Antibody variants against an HTH-like domain from Pseudomonadota

This site on the HTH-like domain-containing protein posed a mixed chemical problem. A binder had to accommodate an acidic helix face, a neighboring loop bearing an arginine, a small nonpolar patch and a glycine-rich turn offering mostly backbone.

Target: MAITTTLASIGEALEKSPRNGYVAELHLQVIKHHNALQNVTGKEFCEGLGIGTSFGTEFAKMKKIAPRLIQAGLDVDKL

Starting antibody Fv: VH: QVQLVQSGAELKKPGSSVKVSCKASGYLFLVQAVNWVKQAPGQGLEWIGRIRPATEDIHYNQDFKDKATLTVDKSTNTAYMELSSLRSEDTAVYYCARLYDRSLQDWGQGTLVTVSS VL: DIQMTQSPSTLSASVGDRVTITCKASENIDYTLSWYQQKPGKAPKLLIYGASNLQTGVPSRFSGSGSGTDFTLTISSLQPDDFATYYCGQYDYFRFTFGQGTKVEVK

Predicted starting complex, target first:
């Protein structure tokens, strides 16, 4: 999946989330797509997606924890 | 720079259709939604709908669902709005605008569509 | 649908005046409100996003405040360039809605 397609699907998922569930959905989407996002900086992610650059920290955190969650049994395809 | 460049003014007869273009540059066109806005003479801004180019996911203002059709050409980074069955009340300036951080940050210059017999 | 109600519809003011425009949302929209300026024959221009953040290049005499349902745009000292029509707008899910506009004109 091209990086632009991945970012577009994340943007659509964020739009579908309730107003108070926006950050939670962002976390889930980064974990779901962590493999495609491995070489993407937080700045590139936020500017490409069209969201506030302060979310770069949340992006980095979720990329960091995703491998351990998957090793523990998380199925990203069910997210 | 982000730029949204729209096609030129149109003079149309009632019952015909028109297709307005919006060519985007300077950002990830495929990722970020393009919105369309109507402004009738002397009136305020009225949202028509929006399209996310990569997914072609479209949402319309209910008032425009039978009037406007939004499409994109991904290869030329161009969004289109087609208005069908034109009537005099469709006379307006039509804008495209880029959604960024939940606001309409960049706007096209506008396209005047005039419907007159 | 979320409705945005601006007041006043028209405001007469002089250079140097403090101008205040309000926008009321029909339901809680938290901070997802933006303000736009439009001059005759021109496209709208984003002034304020997220209720209170100045867009790049917007003079510091413009400020935004509020959250939830009640929002305010303030021009601390009106300049000749500020005679224009102002719109609030909000994004919710897939939809964008505008207030009806406030025309700021010469007294």
């Amino acid at each position: 999946m091209a990086i632009t397609t991945t970012l577009a699907s994340i943007g659509e998922a964020l739009e579908k989330s309730p107003r108070n569930g926006y950050v939670a959905e962002l976390h889930l989407q980064v974990i779901k797509h962590h493999n495609a996002l491995q070489n993407v900086t937080g700045k590139e992610f936020c500017e490409g997606l069209g969201i506030g650059t302060s979310f770069g920290t949340e992006f980095a955190k979720m990329k960091k924890i995703a491998p351990r969650l998957i090793q523990a049994g998380l199925d990203v395809d069910k997210l | 720079q982000v730029q949204l460049v729209q096609s030129g003014a149109e003079l149309k007869k009632p019952g015909s259709s028109v297709k307005v273009s919006c060519k985007a540059s300077g950002y990830l066109f495929l990722v970020q939604a393009v919105n369309w806005v109507k402004q009738a003479p002397g009136q305020g801004l009225e949202w028509i709908g929006r399209i996310r180019p990569a997914t072609e996911d479209i949402h319309y203002n209910q008032d425009f669902k039978d009037k406007a059709t939004l499409t994109v050409d991904k290869s030329t980074n161009t969004a289109y709005m087609e208005l069908s069955s034109l009537r005099s009340e469709d006379t307006a300036v039509y804008y495209c605008a880029r959604l960024y951080d939940r606001s309409l940050q960049d706007w096209g210059q506008g396209t005047l569509v005039t419907v007159s017999s | 649908d979320i409705q945005m109600t601006q007041s006043p519809s028209t405001l007469s003011a002089s250079v140097g005046d403090r101008v205040t425009i309000t926008c009321k949302a029909s339901e809680n929209i938290d901070y997802t409100l933006s303000w736009y300026q439009q001059k005759p024959g021109k496209a709208p221009k984003l002034l304020i996003y997220g209720a209170s953040n100045l867009q790049t290049g917007v003079p510091s005499r413009f400020s935004g405040s509020g959250s939830g349902t009640d929002f305010t745009l303030t021009i601390s000292s009106l300049q000749p360039d500020d005679f224009a029509t102002y719109y609030c707008g909000q994004y919710d899910y897939f939809r964008f809605t505008f207030g009806q506009g406030t025309k700021v004109e010469v007294k």

All structures and outcomes described here were computed, not measured. Numbering is sequential along each chain. Binder residues are marked VH or VL, and unmarked residues are the target's.

With VH Val31Phe and VH Asp57Glu, the predicted verdict on binding was strongly unfavorable. VH Val31 had rested against Thr4, Leu7 and Leu49, and VH Asp57 beside the like-charged Glu12. The variant could not be placed reliably on the target, so crowding by either larger side chain remained conjecture.

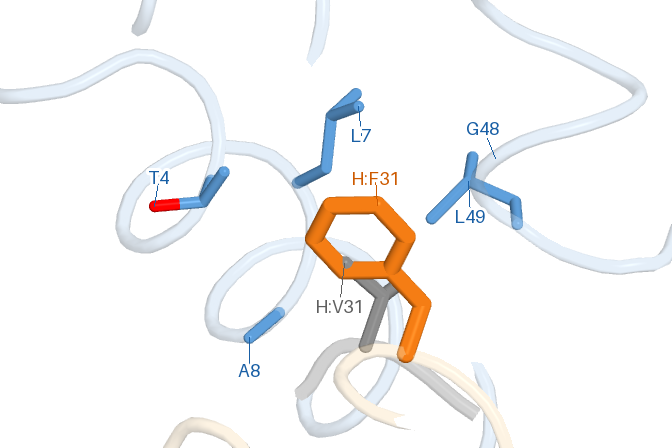
VH Val31Phe near Thr4, Leu7 and Leu49, with the old side chain gray, the new orange and target residues blue. Each close-up shows one of several predicted models, with close polar atoms joined by dashes; only those that persist from model to model count as bonds in the text.

The variant with VH Arg52Ser and VL Tyr93Ile was predicted to engage the target far less strongly than the running best, still the starting design. VH Arg52 had lain along Ala8, Gly11 and Glu12, hydrogen bonding to the Gly11 backbone and forming a salt bridge with Glu15. Serine only grazed Glu15. VL position 93 was peripheral with either residue, making the lost arginine the likelier cause.

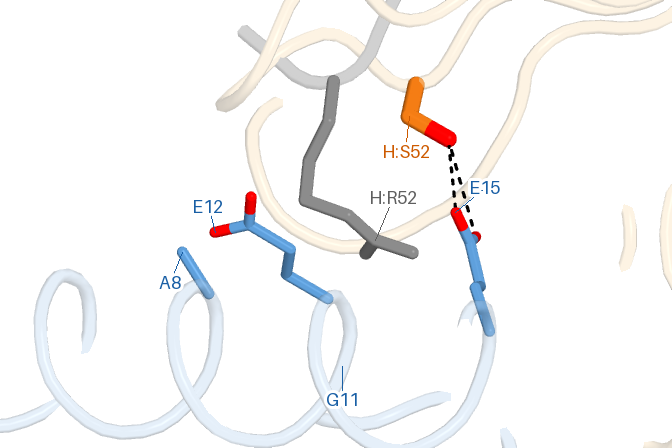
VH Arg52Ser with Ala8, Gly11, Glu12 and Glu15.

For VH Arg50Lys with VL Ile29Leu, computed affinity fell. Lysine preserved the salt bridge to Glu15, but leucine lost the packing and backbone hydrogen bond that VL Ile29 had made with Arg19. That loss may explain the decline, although neither change was tested alone.

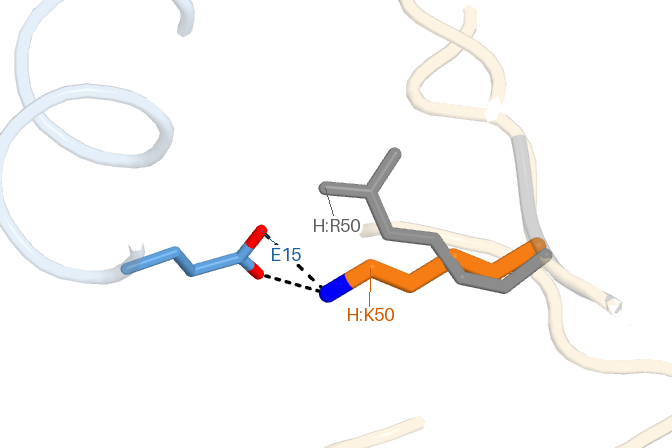
VH Arg50Lys beside Glu15.

Under VH Leu30Thr, the modelled interaction was essentially unaffected. Both side chains merely brushed Thr4 and Ala8, suggesting little was at stake at this edge.

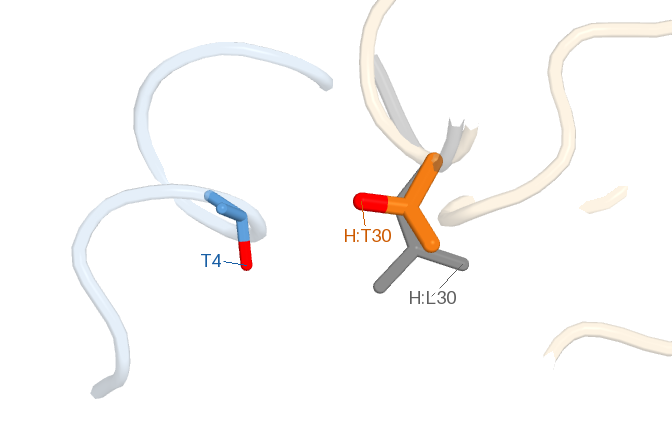
VH Leu30Thr beside Thr4.

Against the running best, VH Leu99Lys was predicted to give a better binder and was carried forward. Leucine had scarcely reached Glu15, whereas lysine packed against it. A long, positive side chain plausibly suited this acidic surface, though no salt bridge appeared in this model.

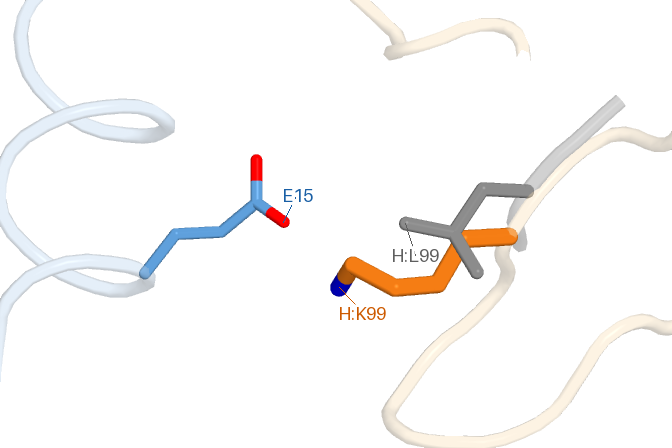
VH Leu99Lys beside Glu15.

For VL Asp92Glu with VL Tyr93Gln, the computed verdict was favorable, and both were kept. The longer acid retained the salt bridge to Arg19 and added a hydrogen bond to its backbone. Where tyrosine had leaned on Lys16, glutamine bonded to that residue's backbone and packed on Ser17 and Pro18. VL Tyr91 and VL Phe94 also gained bonds to the Glu15 backbone, so the whole loop seemed better seated.

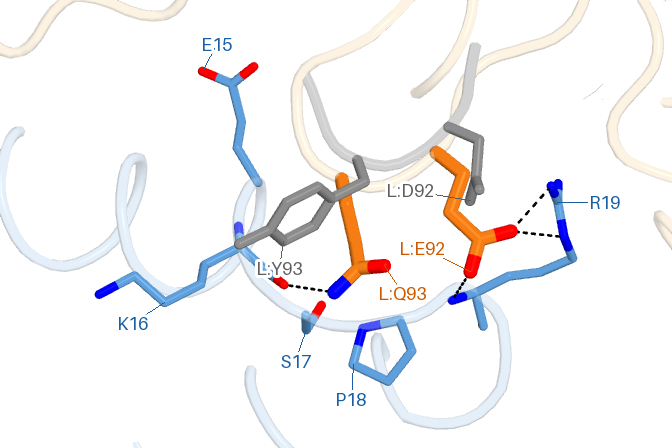
VL Asp92Glu and VL Tyr93Gln along target residues Glu15 to Arg19.

The variant combining VH Leu30Thr and VH Arg50Leu was expected to bind much more weakly than the running best. Threonine loosened a contact with Thr4, but that change had been neutral earlier. More telling, VH Arg50 had by now bridged Glu12 and Glu15, while uncharged leucine made no lasting contact. VH Arg52 also slipped off Gly11.

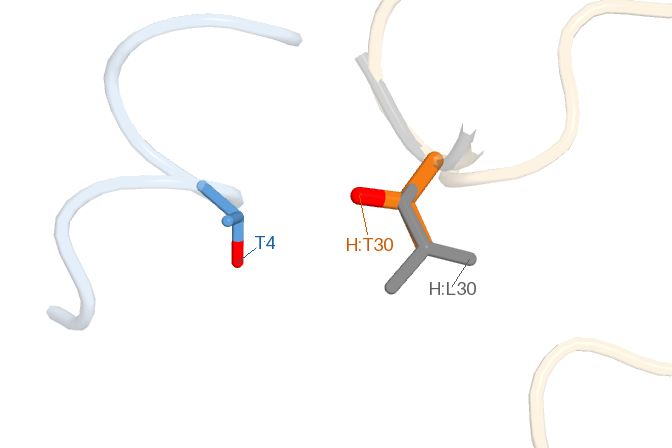
VH Leu30Thr next to Thr4.

With VH Asp57Asn and VL Phe94Tyr, predicted affinity stayed about level. Asparagine replaced a like-charge encounter with a hydrogen bond to Glu12. Tyrosine kept the phenylalanine's packing on Glu15 and Lys16 but lost that on Glu12. The apparent electrostatic relief brought no net gain.

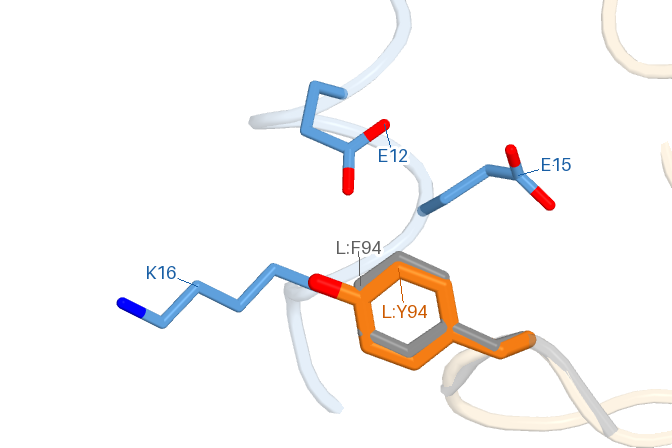
VL Phe94Tyr with Glu12, Glu15 and Lys16.

Under VL Phe94Tyr alone, the computed interaction was likewise little changed. The ring still lay on Glu15 and Lys16, and its backbone bond to Glu15 survived. This implied that VH Asp57Asn had also been roughly neutral.

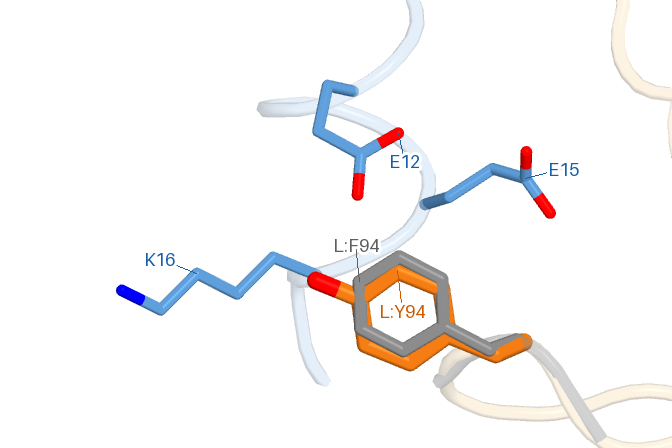
VL Phe94Tyr on its own, beside Glu12, Glu15 and Lys16.

Against the running best, VH Tyr100Ser was predicted to leave a poorer binder. Tyrosine had covered Gly50, Ile51 and Gly52 and hydrogen bonded to the Ile51 backbone. Serine offered only a bond to the Gly50 backbone. Glycines leave the main chain exposed, and a broad ring probably fitted that surface better.

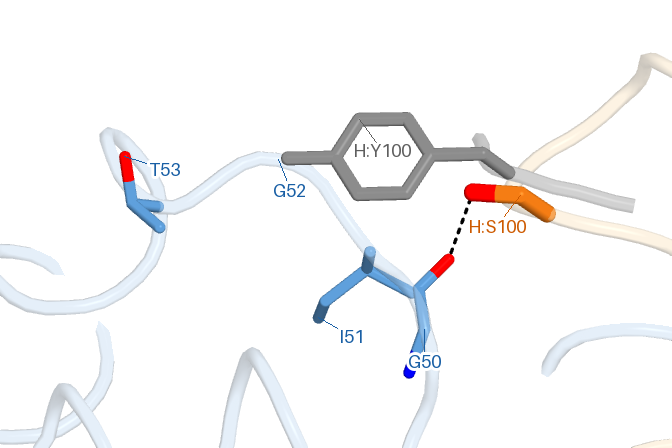
VH Tyr100Ser beside Gly50, Ile51, Gly52 and Thr53.

For VH Arg98Asn with VH Arg102Lys, the modelled verdict was unfavorable. Both arginines had been marginal, VH Arg98 near Gly50 and VH Arg102 near Arg19 and Tyr22. Asparagine made no stable contact, while lysine packed on Tyr22. Bonds to Arg19 were reshuffled and VH Tyr100 left Gly52, hinting at altered loop shape, but the direct contacts did not explain the decline.

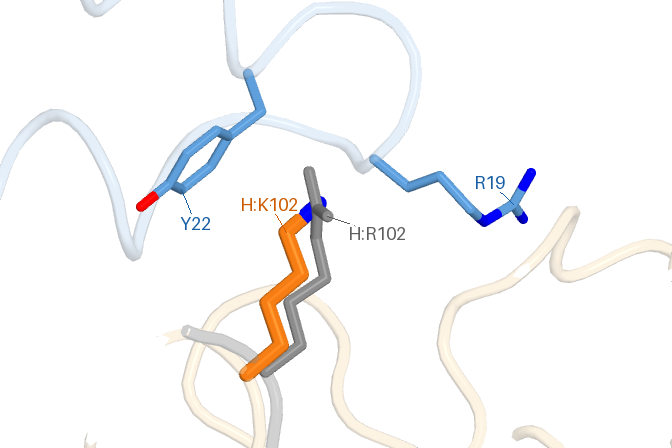
VH Arg102Lys with Arg19 and Tyr22.

The variant carrying VL Ile29Phe and VL Phe94Ala was predicted to hold the target less strongly than the running best. Phenylalanine at VL position 29 hardly touched Arg19, where isoleucine had packed. Alanine still met Glu15 but lost the backbone bond to it, along with packing on Glu12 and Lys16. Either change could have been responsible.

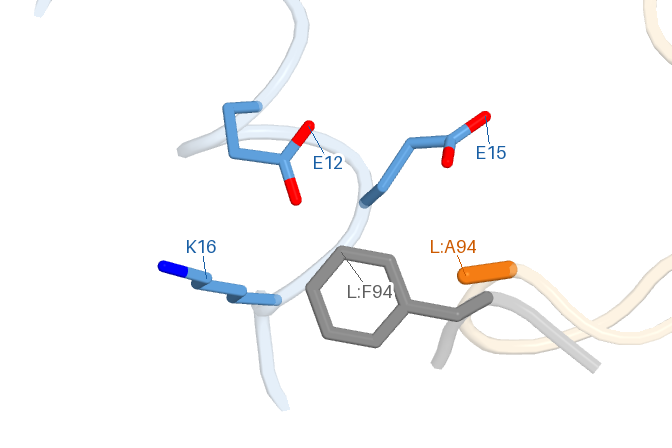
VL Phe94Ala with Glu12, Glu15 and Lys16.

For VH Val34Thr with VL Tyr91Phe, predicted affinity rose, and this variant became the running best. VH position 34 had no consistent target contact before or after. Phenylalanine gave up the tyrosine's hydrogen bonds to Glu15 while still packing there. Meanwhile VH Lys99 gained a salt bridge to Glu15, VH His59 bonded to Glu12, and VH Thr55 met Ala8. Removing the hydroxyl may have freed Glu15 for the lysine, but that bridge had also appeared in poorer variants, and neither change was isolated.

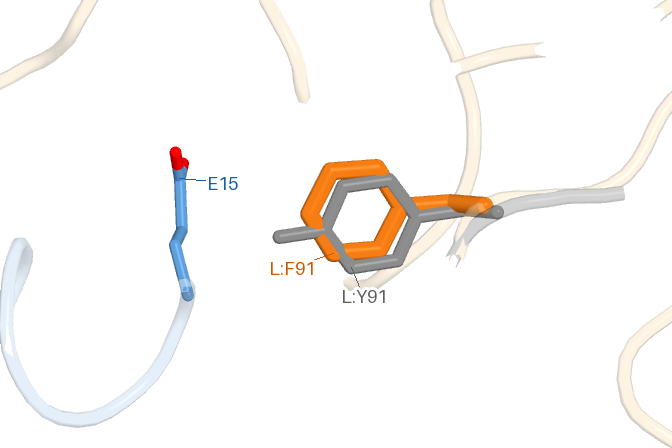
VL Tyr91Phe beside Glu15.

Under VL Phe94Tyr on this new background, the predicted interaction was about the same. Tyrosine again held Glu15 and Lys16 but not Glu12, suggesting that either aromatic ring served.

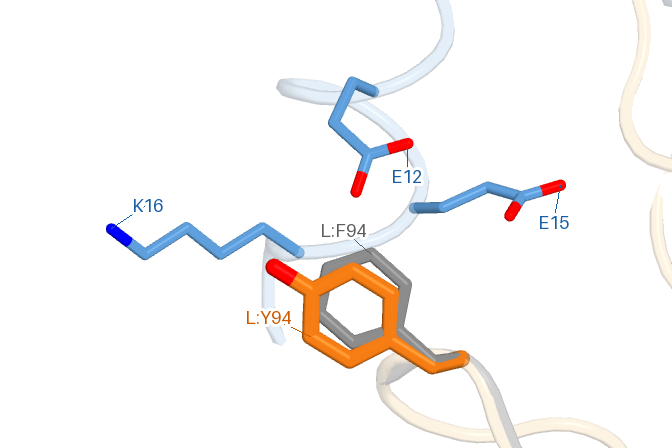
VL Phe94Tyr near Glu12, Glu15 and Lys16.

Against the running best, VL Gln93Gly was predicted to leave binding much as it was. Glycine surrendered the bond to the Lys16 backbone and the packing on Ser17 and Pro18. Those contacts appeared dispensable, which pointed tentatively to VL Glu92 as the source of the earlier paired gain.

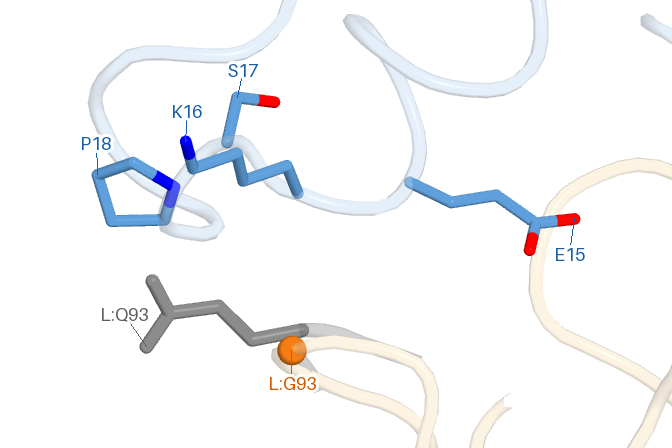
VL Gln93Gly beside Glu15, Lys16, Ser17 and Pro18.

With VH Arg52Asn and VH Thr55Ser, the computed verdict was strongly unfavorable. Asparagine managed a hydrogen bond to Glu12 but lost the arginine's salt bridges to Glu12 and Glu15 and its fit over Ala8 and Gly11. Serine lost the threonine's contact with Ala8. As with VH Arg52Ser, a short neutral residue seemed unable to supply the necessary reach and charge.

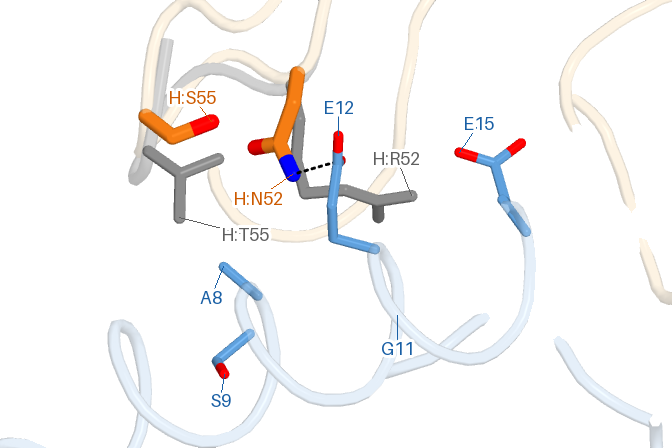
VH Arg52Asn and VH Thr55Ser with Ala8, Gly11, Glu12 and Glu15.

The best design overall carried VH Val34Thr, VH Leu99Lys, VL Tyr91Phe, VL Asp92Glu and VL Tyr93Gln. It had a confidently modelled interface and was predicted to bind far better than the start.

Final design: VH: QVQLVQSGAELKKPGSSVKVSCKASGYLFLVQATNWVKQAPGQGLEWIGRIRPATEDIHYNQDFKDKATLTVDKSTNTAYMELSSLRSEDTAVYYCARKYDRSLQDWGQGTLVTVSS VL: DIQMTQSPSTLSASVGDRVTITCKASENIDYTLSWYQQKPGKAPKLLIYGASNLQTGVPSRFSGSGSGTDFTLTISSLQPDDFATYYCGQFEQFRFTFGQGTKVEVK

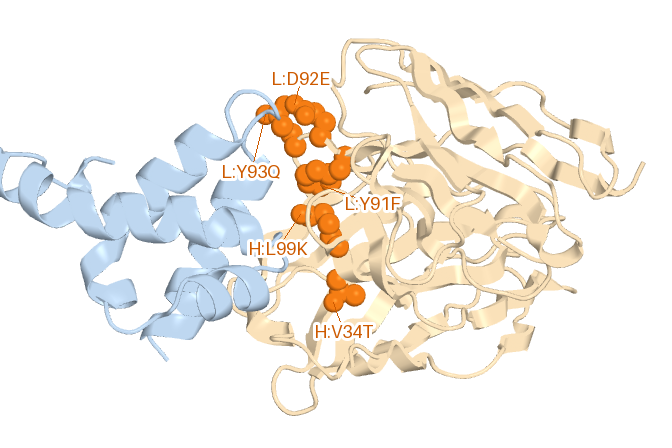
The final complex, target pale blue and binder pale orange, with side chains that differ from the start as orange spheres.

The predictions favored long, positive side chains around Glu12 and Glu15, namely VH Arg50, VH Arg52 and VH Lys99. They favored a broad ring, VH Tyr100, over the Gly50 to Gly52 turn, with VH Asp101 bonding to its backbone. Arg19 was best met by the acidic VL Glu92 and the branched VL Ile29, while phenylalanine at VL position 91 and either phenylalanine or tyrosine at VL position 94 suited Glu15. The compact VH Val31 covered the nonpolar patch. VH positions 30 and 57 and VL position 93 tolerated some substitution.

The predictions argued most strongly against removing the charge at VH position 50 or 52, or enlarging VH positions 31 and 57 together. They also disfavored shrinking the rings at VH position 100 or VL position 94, replacing VL Ile29, and replacing VH Arg98 and VH Arg102 together. Of these warnings, only the one for VH Tyr100 rested on a change tested alone.